User: The target is a response regulatory domain-containing protein from Pedobacter antarcticus: MKSTTTLNIVIVDDNLIYQRIISYSLKQNSYNILFQAENGQDCLDQLRQSVVLPHLIILDLDMPVMNGYDTAIHLKASWPAIKIIAYSSTEDPKAFQKIMANGADHFVSKGNDIQELIRKIAQLIIPEVNENIQNGWRKV

The starting binder is a nanobody: QVQLQESGGGLVQAGGSLRLSCVASGRSVSDDIMVWFRQAPGKERKFVAAIDGSRTVYAESVKGRFTISRDNAKNTVHLQMNSLKPEDTAVYYCHSISHEYGESYWGKGTQVTVSS

Structure prediction before any mutation:
Amino acid sequence: MKSTTTLNIVIVDDNLIYQRIISYSLKQNSYNILFQAENGQDCLDQLRQSVVLPHLIILDLDMPVMNGYDTAIHLKASWPAIKIIAYSSTEDPKAFQKIMANGADHFVSKGNDIQELIRKIAQLIIPEVNENIQNGWRKV
Amino acid sequence: QVQLQESGGGLVQAGGSLRLSCVASGRSVSDDIMVWFRQAPGKERKFVAAIDGSRTVYAESVKGRFTISRDNAKNTVHLQMNSLKPEDTAVYYCHSISHEYGESYWGKGTQVTVSS
Repeated sequence: MKSTTTLNIVIVDDNLIYQRIISYSLKQNSYNILFQAENGQDCLDQLRQSVVLPHLIILDLDMPVMNGYDTAIHLKASWPAIKIIAYSSTEDPKAFQKIMANGADHFVSKGNDIQELIRKIAQLIIPEVNENIQNGWRKV
Repeated sequence: QVQLQESGGGLVQAGGSLRLSCVASGRSVSDDIMVWFRQAPGKERKFVAAIDGSRTVYAESVKGRFTISRDNAKNTVHLQMNSLKPEDTAVYYCHSISHEYGESYWGKGTQVTVSS
């Protein structure tokens, strides 16, 4: 009864350790896990069958069958309202630019503490007041 | 409920090796996800490696040089660190994540210093 907001999150990652780490952290922060997928194609297939759509997808980049870059393109084409956080162990700076161009809203490194991912999720759901000020009116 | 105690840190020359140990007490951690993190001075804590059952995952910066392992009979997790670089200098923390409810515990850390 502590949360009045139900946020549906999807985890897409082919690594079972990361799926479990992310799942525990989301549950600890009172987020709802709508489903988990092992690759991009699995994610798209489950979305097509889902009655409820997620607010957010946590998306790994290096996956078999369909990688996260291609998955993001499909997600933005078919479900543009779903937010995407790329969550990757890659250190390639071109990966960041590519996934952001494909429609990700944030990029978070798996090299950091999981709390960085949790902070980015909160930023997507409760936008900072500073972002509203960038449009020229309201508190200085 | 879980107490974690790291050991095996110290001063080592670049190219050298160290083996860290993390002994758990209070309960068995054989079903937990066991993780090593490190924190360099003035920096955020960074993921190093995790073990879950027999599965392992490593940060890119340590792949091929570090090996995480566990000895469930001794309730202990190890980090074998080979080909050490000055960039590996940090306090290394053992971290457990409970299988049931995601409760987590941290060790006090052990200092690793790699001189050039």

How does it sit on the target?

Reply: All structures and outcomes here are computed, so experiments might disagree. Numbering is sequential along each chain, not an antibody scheme.

The binder's CDR loops cover a helical stretch of the target from L16 to Q28. Its framework meets a target loop, with binder R45, K46 and F47 engaging target D113, N112 and G111, respectively.

User: Binder I33, in CDR1, rests against target R20, I21 and Y24. Would the I33G candidate lose grip?

Reply: Yes, its predicted grip loosens greatly, and no reliable pose emerges. Glycine probably leaves a gap where isoleucine supplies nonpolar bulk.

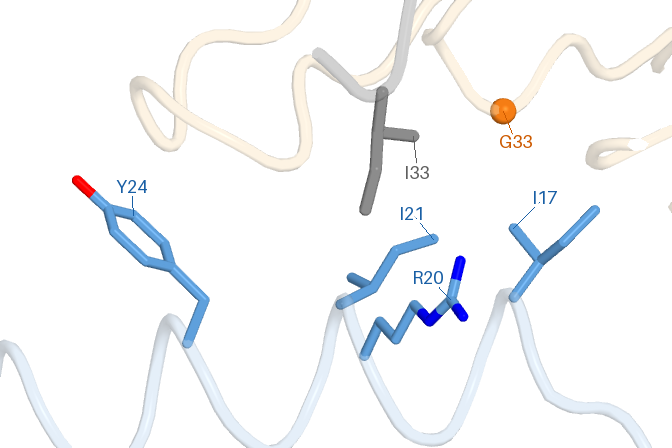
I33G is shown with target I17, R20, I21 and Y24, with the old side chain gray, the new residue orange and the target blue. Each close-up shows one of several predicted models, with close polar atoms joined by dashes; the text goes by what most predictions agree on, which may be fewer bonds.

User: Binder I97, in CDR3, lies against target Y24. How would you classify the effect of I97A on binding?

Reply: Sharply decreased, in the prediction. The binder has no dependable placement, perhaps because alanine is too short to support the tyrosine ring.

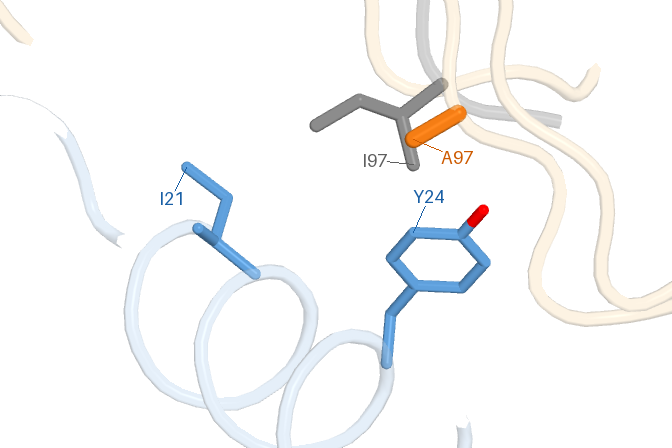
I97A is shown with target I21 and Y24.

User: Binder S98, in CDR3, only grazes target Y24. Does S98A strengthen the hold?

Reply: No, predicted binding stays roughly where it was, so serine remains. Alanine is equally peripheral. Target Y24 loses its contact with binder I33 and its hydrogen bonds with binder H99, which suggests these are dispensable.

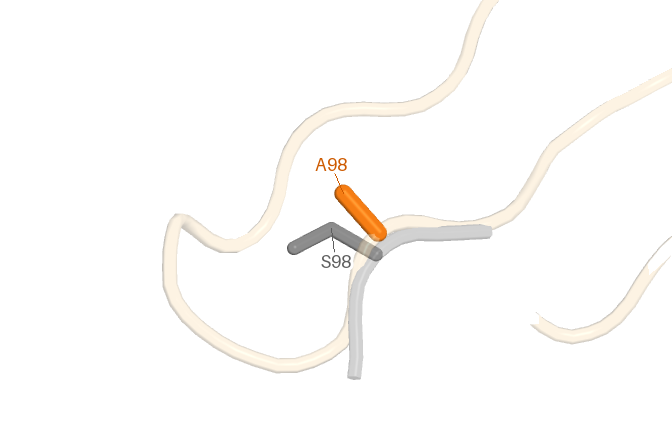
S98A is shown with no target residue close enough to draw.

User: I33E puts a charge in the binder position facing target R20, I21 and Y24. Is it predicted to be the better binder?

Reply: No, far worse, with no trustworthy pose. Burying a carboxylate beside target I21 may cost more than pairing with R20 could repay.

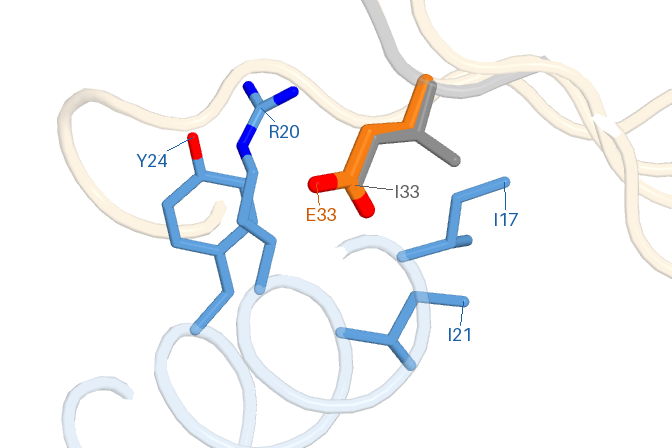
I33E is laid onto the earlier pose beside target I17, R20, I21 and Y24.

User: I97Y enlarges a binder side chain that meets target Y24. Would it lose grip?

Reply: Yes, the modelled grip loosens greatly. The tyrosine reaches target I21, Y24 and I114 and hydrogen-bonds to the S25 backbone, but the binder shifts and its I33 leaves target R20 and Y24. The ring may be too bulky for the original fit.

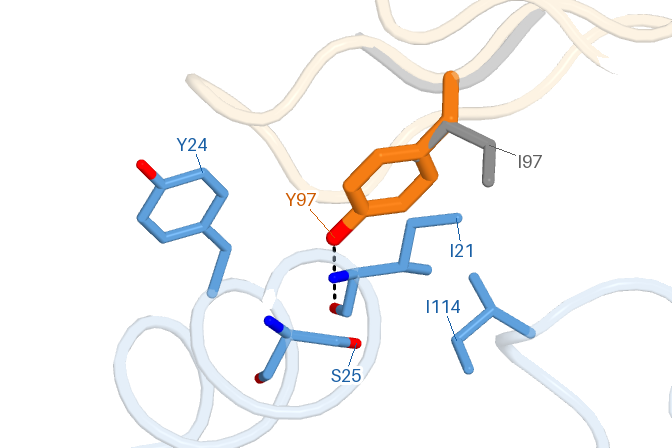
I97Y is shown with target I21, Y24, S25 and I114, with the old binder laid onto the new pose.

User: In CDR2, A50 skims target I17, while R55 leans on target L16 and I17. How would you classify binding with A50G+R55S?

Reply: Greatly decreased by prediction, without a convincing pose. Serine may uncover the hydrophobic patch, or glycine may loosen CDR2, but their effects cannot be separated.

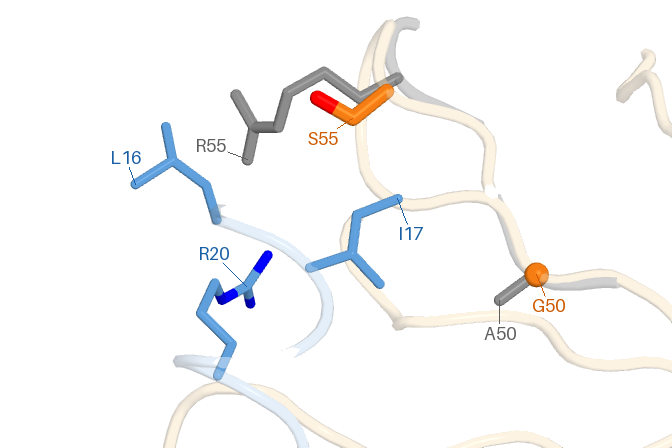
A50G+R55S is laid onto the earlier pose beside target L16, I17 and R20.

User: Binder D31, in CDR1, hardly reaches target R20. Does D31E strengthen the hold?

Reply: Yes, predicted binding strengthens, and this becomes the working design. Glutamate still only brushes target R20, and binder H99 loses a hydrogen bond to target Y24, so the contacts do not explain the gain.

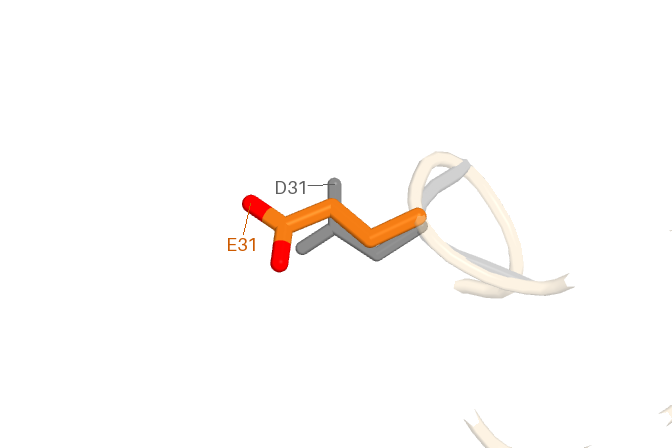
D31E is shown with no target residue near enough to draw.

User: Binder E103, in CDR3, has only marginal contact with target Q28. Is E103L predicted to bind better than the working design?

Reply: No, predicted worse. Leucine makes little contact either, and the backbone hydrogen bond from binder Y101 to target Q28 disappears, possibly because the loop settles differently.

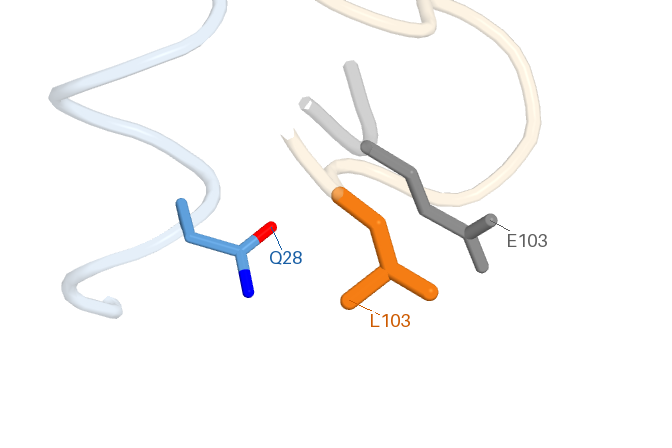
E103L is shown with target Q28.

User: I33L swaps in an isomer where the binder meets target R20, I21 and Y24. Would it lose grip?

Reply: Yes, the computed grip is far looser, and no credible pose appears. Hydrophobicity alone seems insufficient, and isoleucine's branching near the backbone may provide the fit.

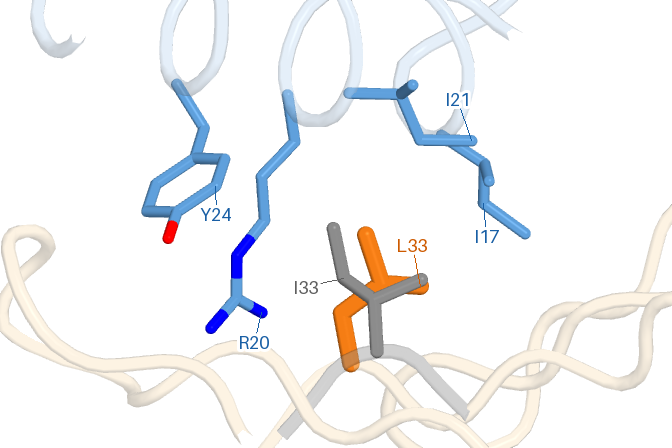
I33L is shown with target I17, R20, I21 and Y24.

User: Binder H99, in CDR3, hydrogen-bonds to target R20 and has a backbone hydrogen bond with Y24. How would you classify binding with H99L?

Reply: Increased, in the prediction, so H99L joins D31E in the working design. Leucine nestles against target R20 and Y24. New backbone hydrogen bonds link binder E103 and S104 to target Y24, and binder R45 to target D113. Binder I33 loses target Y24, and binder Y101 loses its bond to target Q28. Nonpolar contact with the ring and the arginine's stalk may seat CDR3 better.

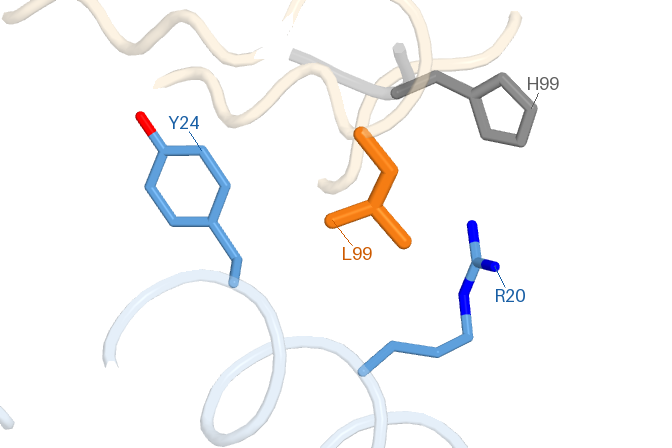
H99L is shown with target R20 and Y24.

User: Binder I33 now contacts target R20 and I21. Does I33P strengthen the hold?

Reply: No, predicted binding gets weaker. Proline keeps only target I21, and the pose moves. Binder F37 and F47 gain contacts with target K110 and Y18, but framework hydrogen bonds to target N112 and D113 break. The rigid proline may reshape CDR1.

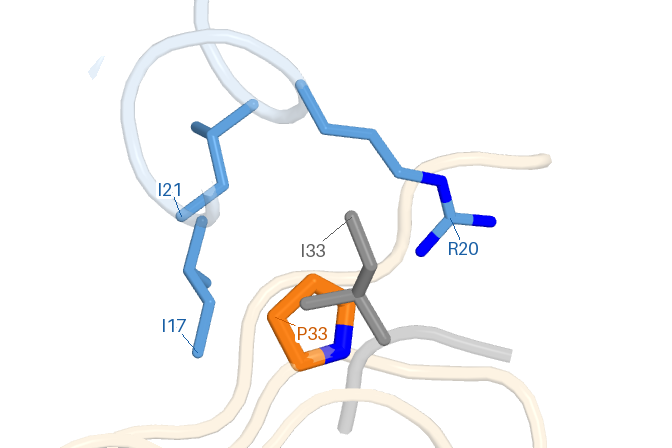
I33P is shown with target I17, R20 and I21.

User: Binder T56, in CDR2, just brushes target I17, as binder S98 does target Y24. Is T56R+S98G predicted to be the better binder?

Reply: No, far worse, with no reliable placement. Added bulk and charge, or a floppier CDR3, could be responsible, but neither mutation is isolated.

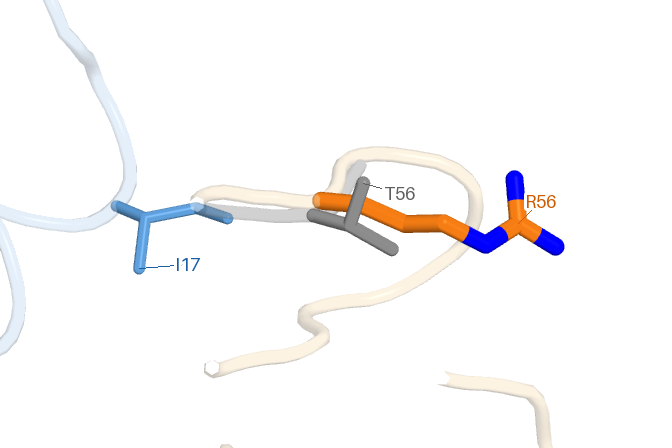
T56R is shown with target I17.

User: Binder I33 sits against target R20 and I21, and binder R55 against target L16 and I17. Would I33Q+R55F lose grip?

Reply: Yes, its expected grip loosens greatly, and the pose is uncertain. A poorly fitting glutamine would agree with the other changes at 33, though phenylalanine may contribute.

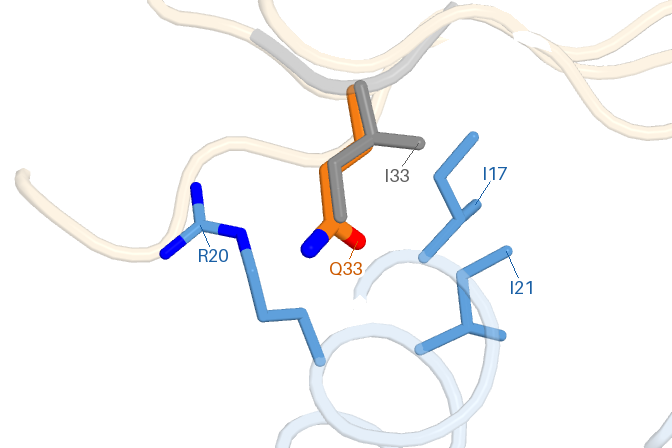
I33Q is laid onto the earlier pose beside target I17, R20 and I21.

User: In CDR3, G102 scarcely meets target Y24 and Q28, while S104 rests on target Y24 with backbone and side-chain hydrogen bonds. How would you classify binding with G102D+S104D?

Reply: Increased by prediction, and both enter the working design. Binder D102 hydrogen-bonds to target Q28, binder D104 preserves the serine's interactions, and binder R45 now also presses against target D113. The new bond may anchor CDR3, though neither mutation can be credited alone.

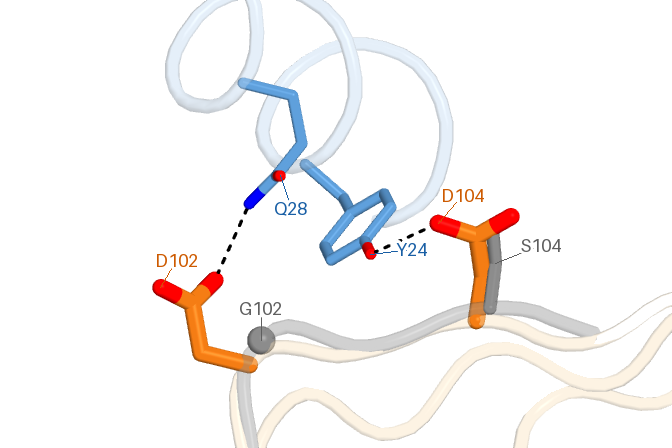
G102D+S104D is shown with target Y24 and Q28.

User: Binder L99 lies against target R20 and Y24. Does L99I strengthen the hold?

Reply: No, predicted binding is about the same, so leucine stays. Isoleucine keeps target Y24 but loses R20, suggesting that the ring contact matters more.

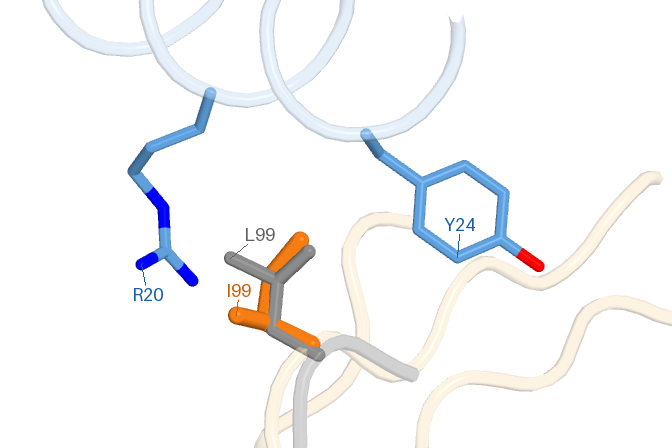
L99I is shown with target R20 and Y24.

User: Binder I33 touches target R20 and I21, and binder I97 now touches target I21 and Y24. Is I33R+I97R predicted to be the better binder?

Reply: No, far worse, without a dependable pose. Long, positive side chains probably suit neither the hydrophobic patch nor the nearby target R20.

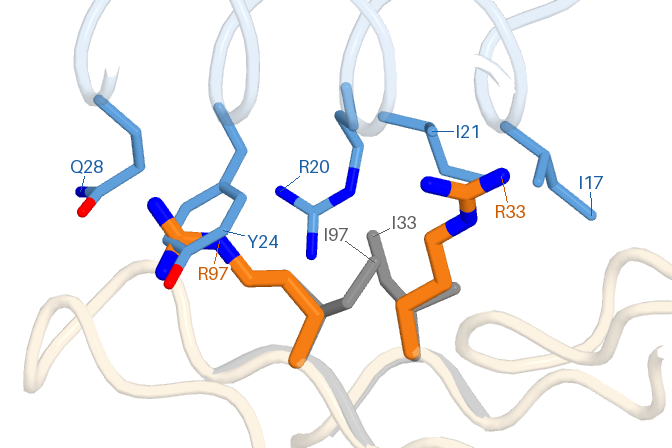
I33R+I97R is laid onto the earlier pose beside target I17, R20, I21, Y24 and Q28.

User: Which design comes out best overall?

Reply: D31E+H99L+G102D+S104D, which has a confidently modelled interface and is predicted to bind far better than the start: QVQLQESGGGLVQAGGSLRLSCVASGRSVSEDIMVWFRQAPGKERKFVAAIDGSRTVYAESVKGRFTISRDNAKNTVHLQMNSLKPEDTAVYYCHSISLEYDEDYWGKGTQVTVSS

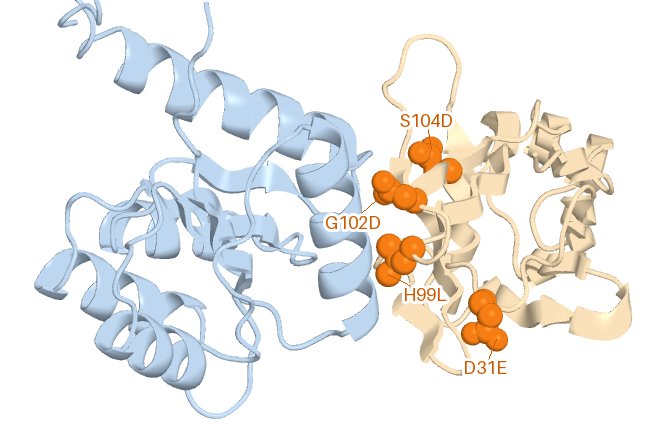
The final complex shows the target in pale blue and the binder in pale orange, with the changed side chains as orange spheres.

User: What does this target want from a binder?

Reply: The predictions favor closely fitted nonpolar side chains over target R20, I21 and Y24: isoleucine at binder positions 33 and 97, and leucine or isoleucine at 99. In CDR2, R55 and V57 cover target L16 to Y18, while binder D52 forms a salt bridge with target R20.

Around that core, they favor polar contacts. Binder D102 and D104, introduced together, hydrogen-bond to target Q28 and Y24. Framework R45 to F47 hold the target loop from G111 to D113, and binder E44 pairs with target R119. Glutamate is also preferred at binder 31, for unclear reasons.

The predictions argue against replacing binder I33, even with leucine, against shrinking or enlarging I97, and against putting charge into that core. Leucine at binder 103 is also disfavored, as are the pairs A50G+R55S and T56R+S98G.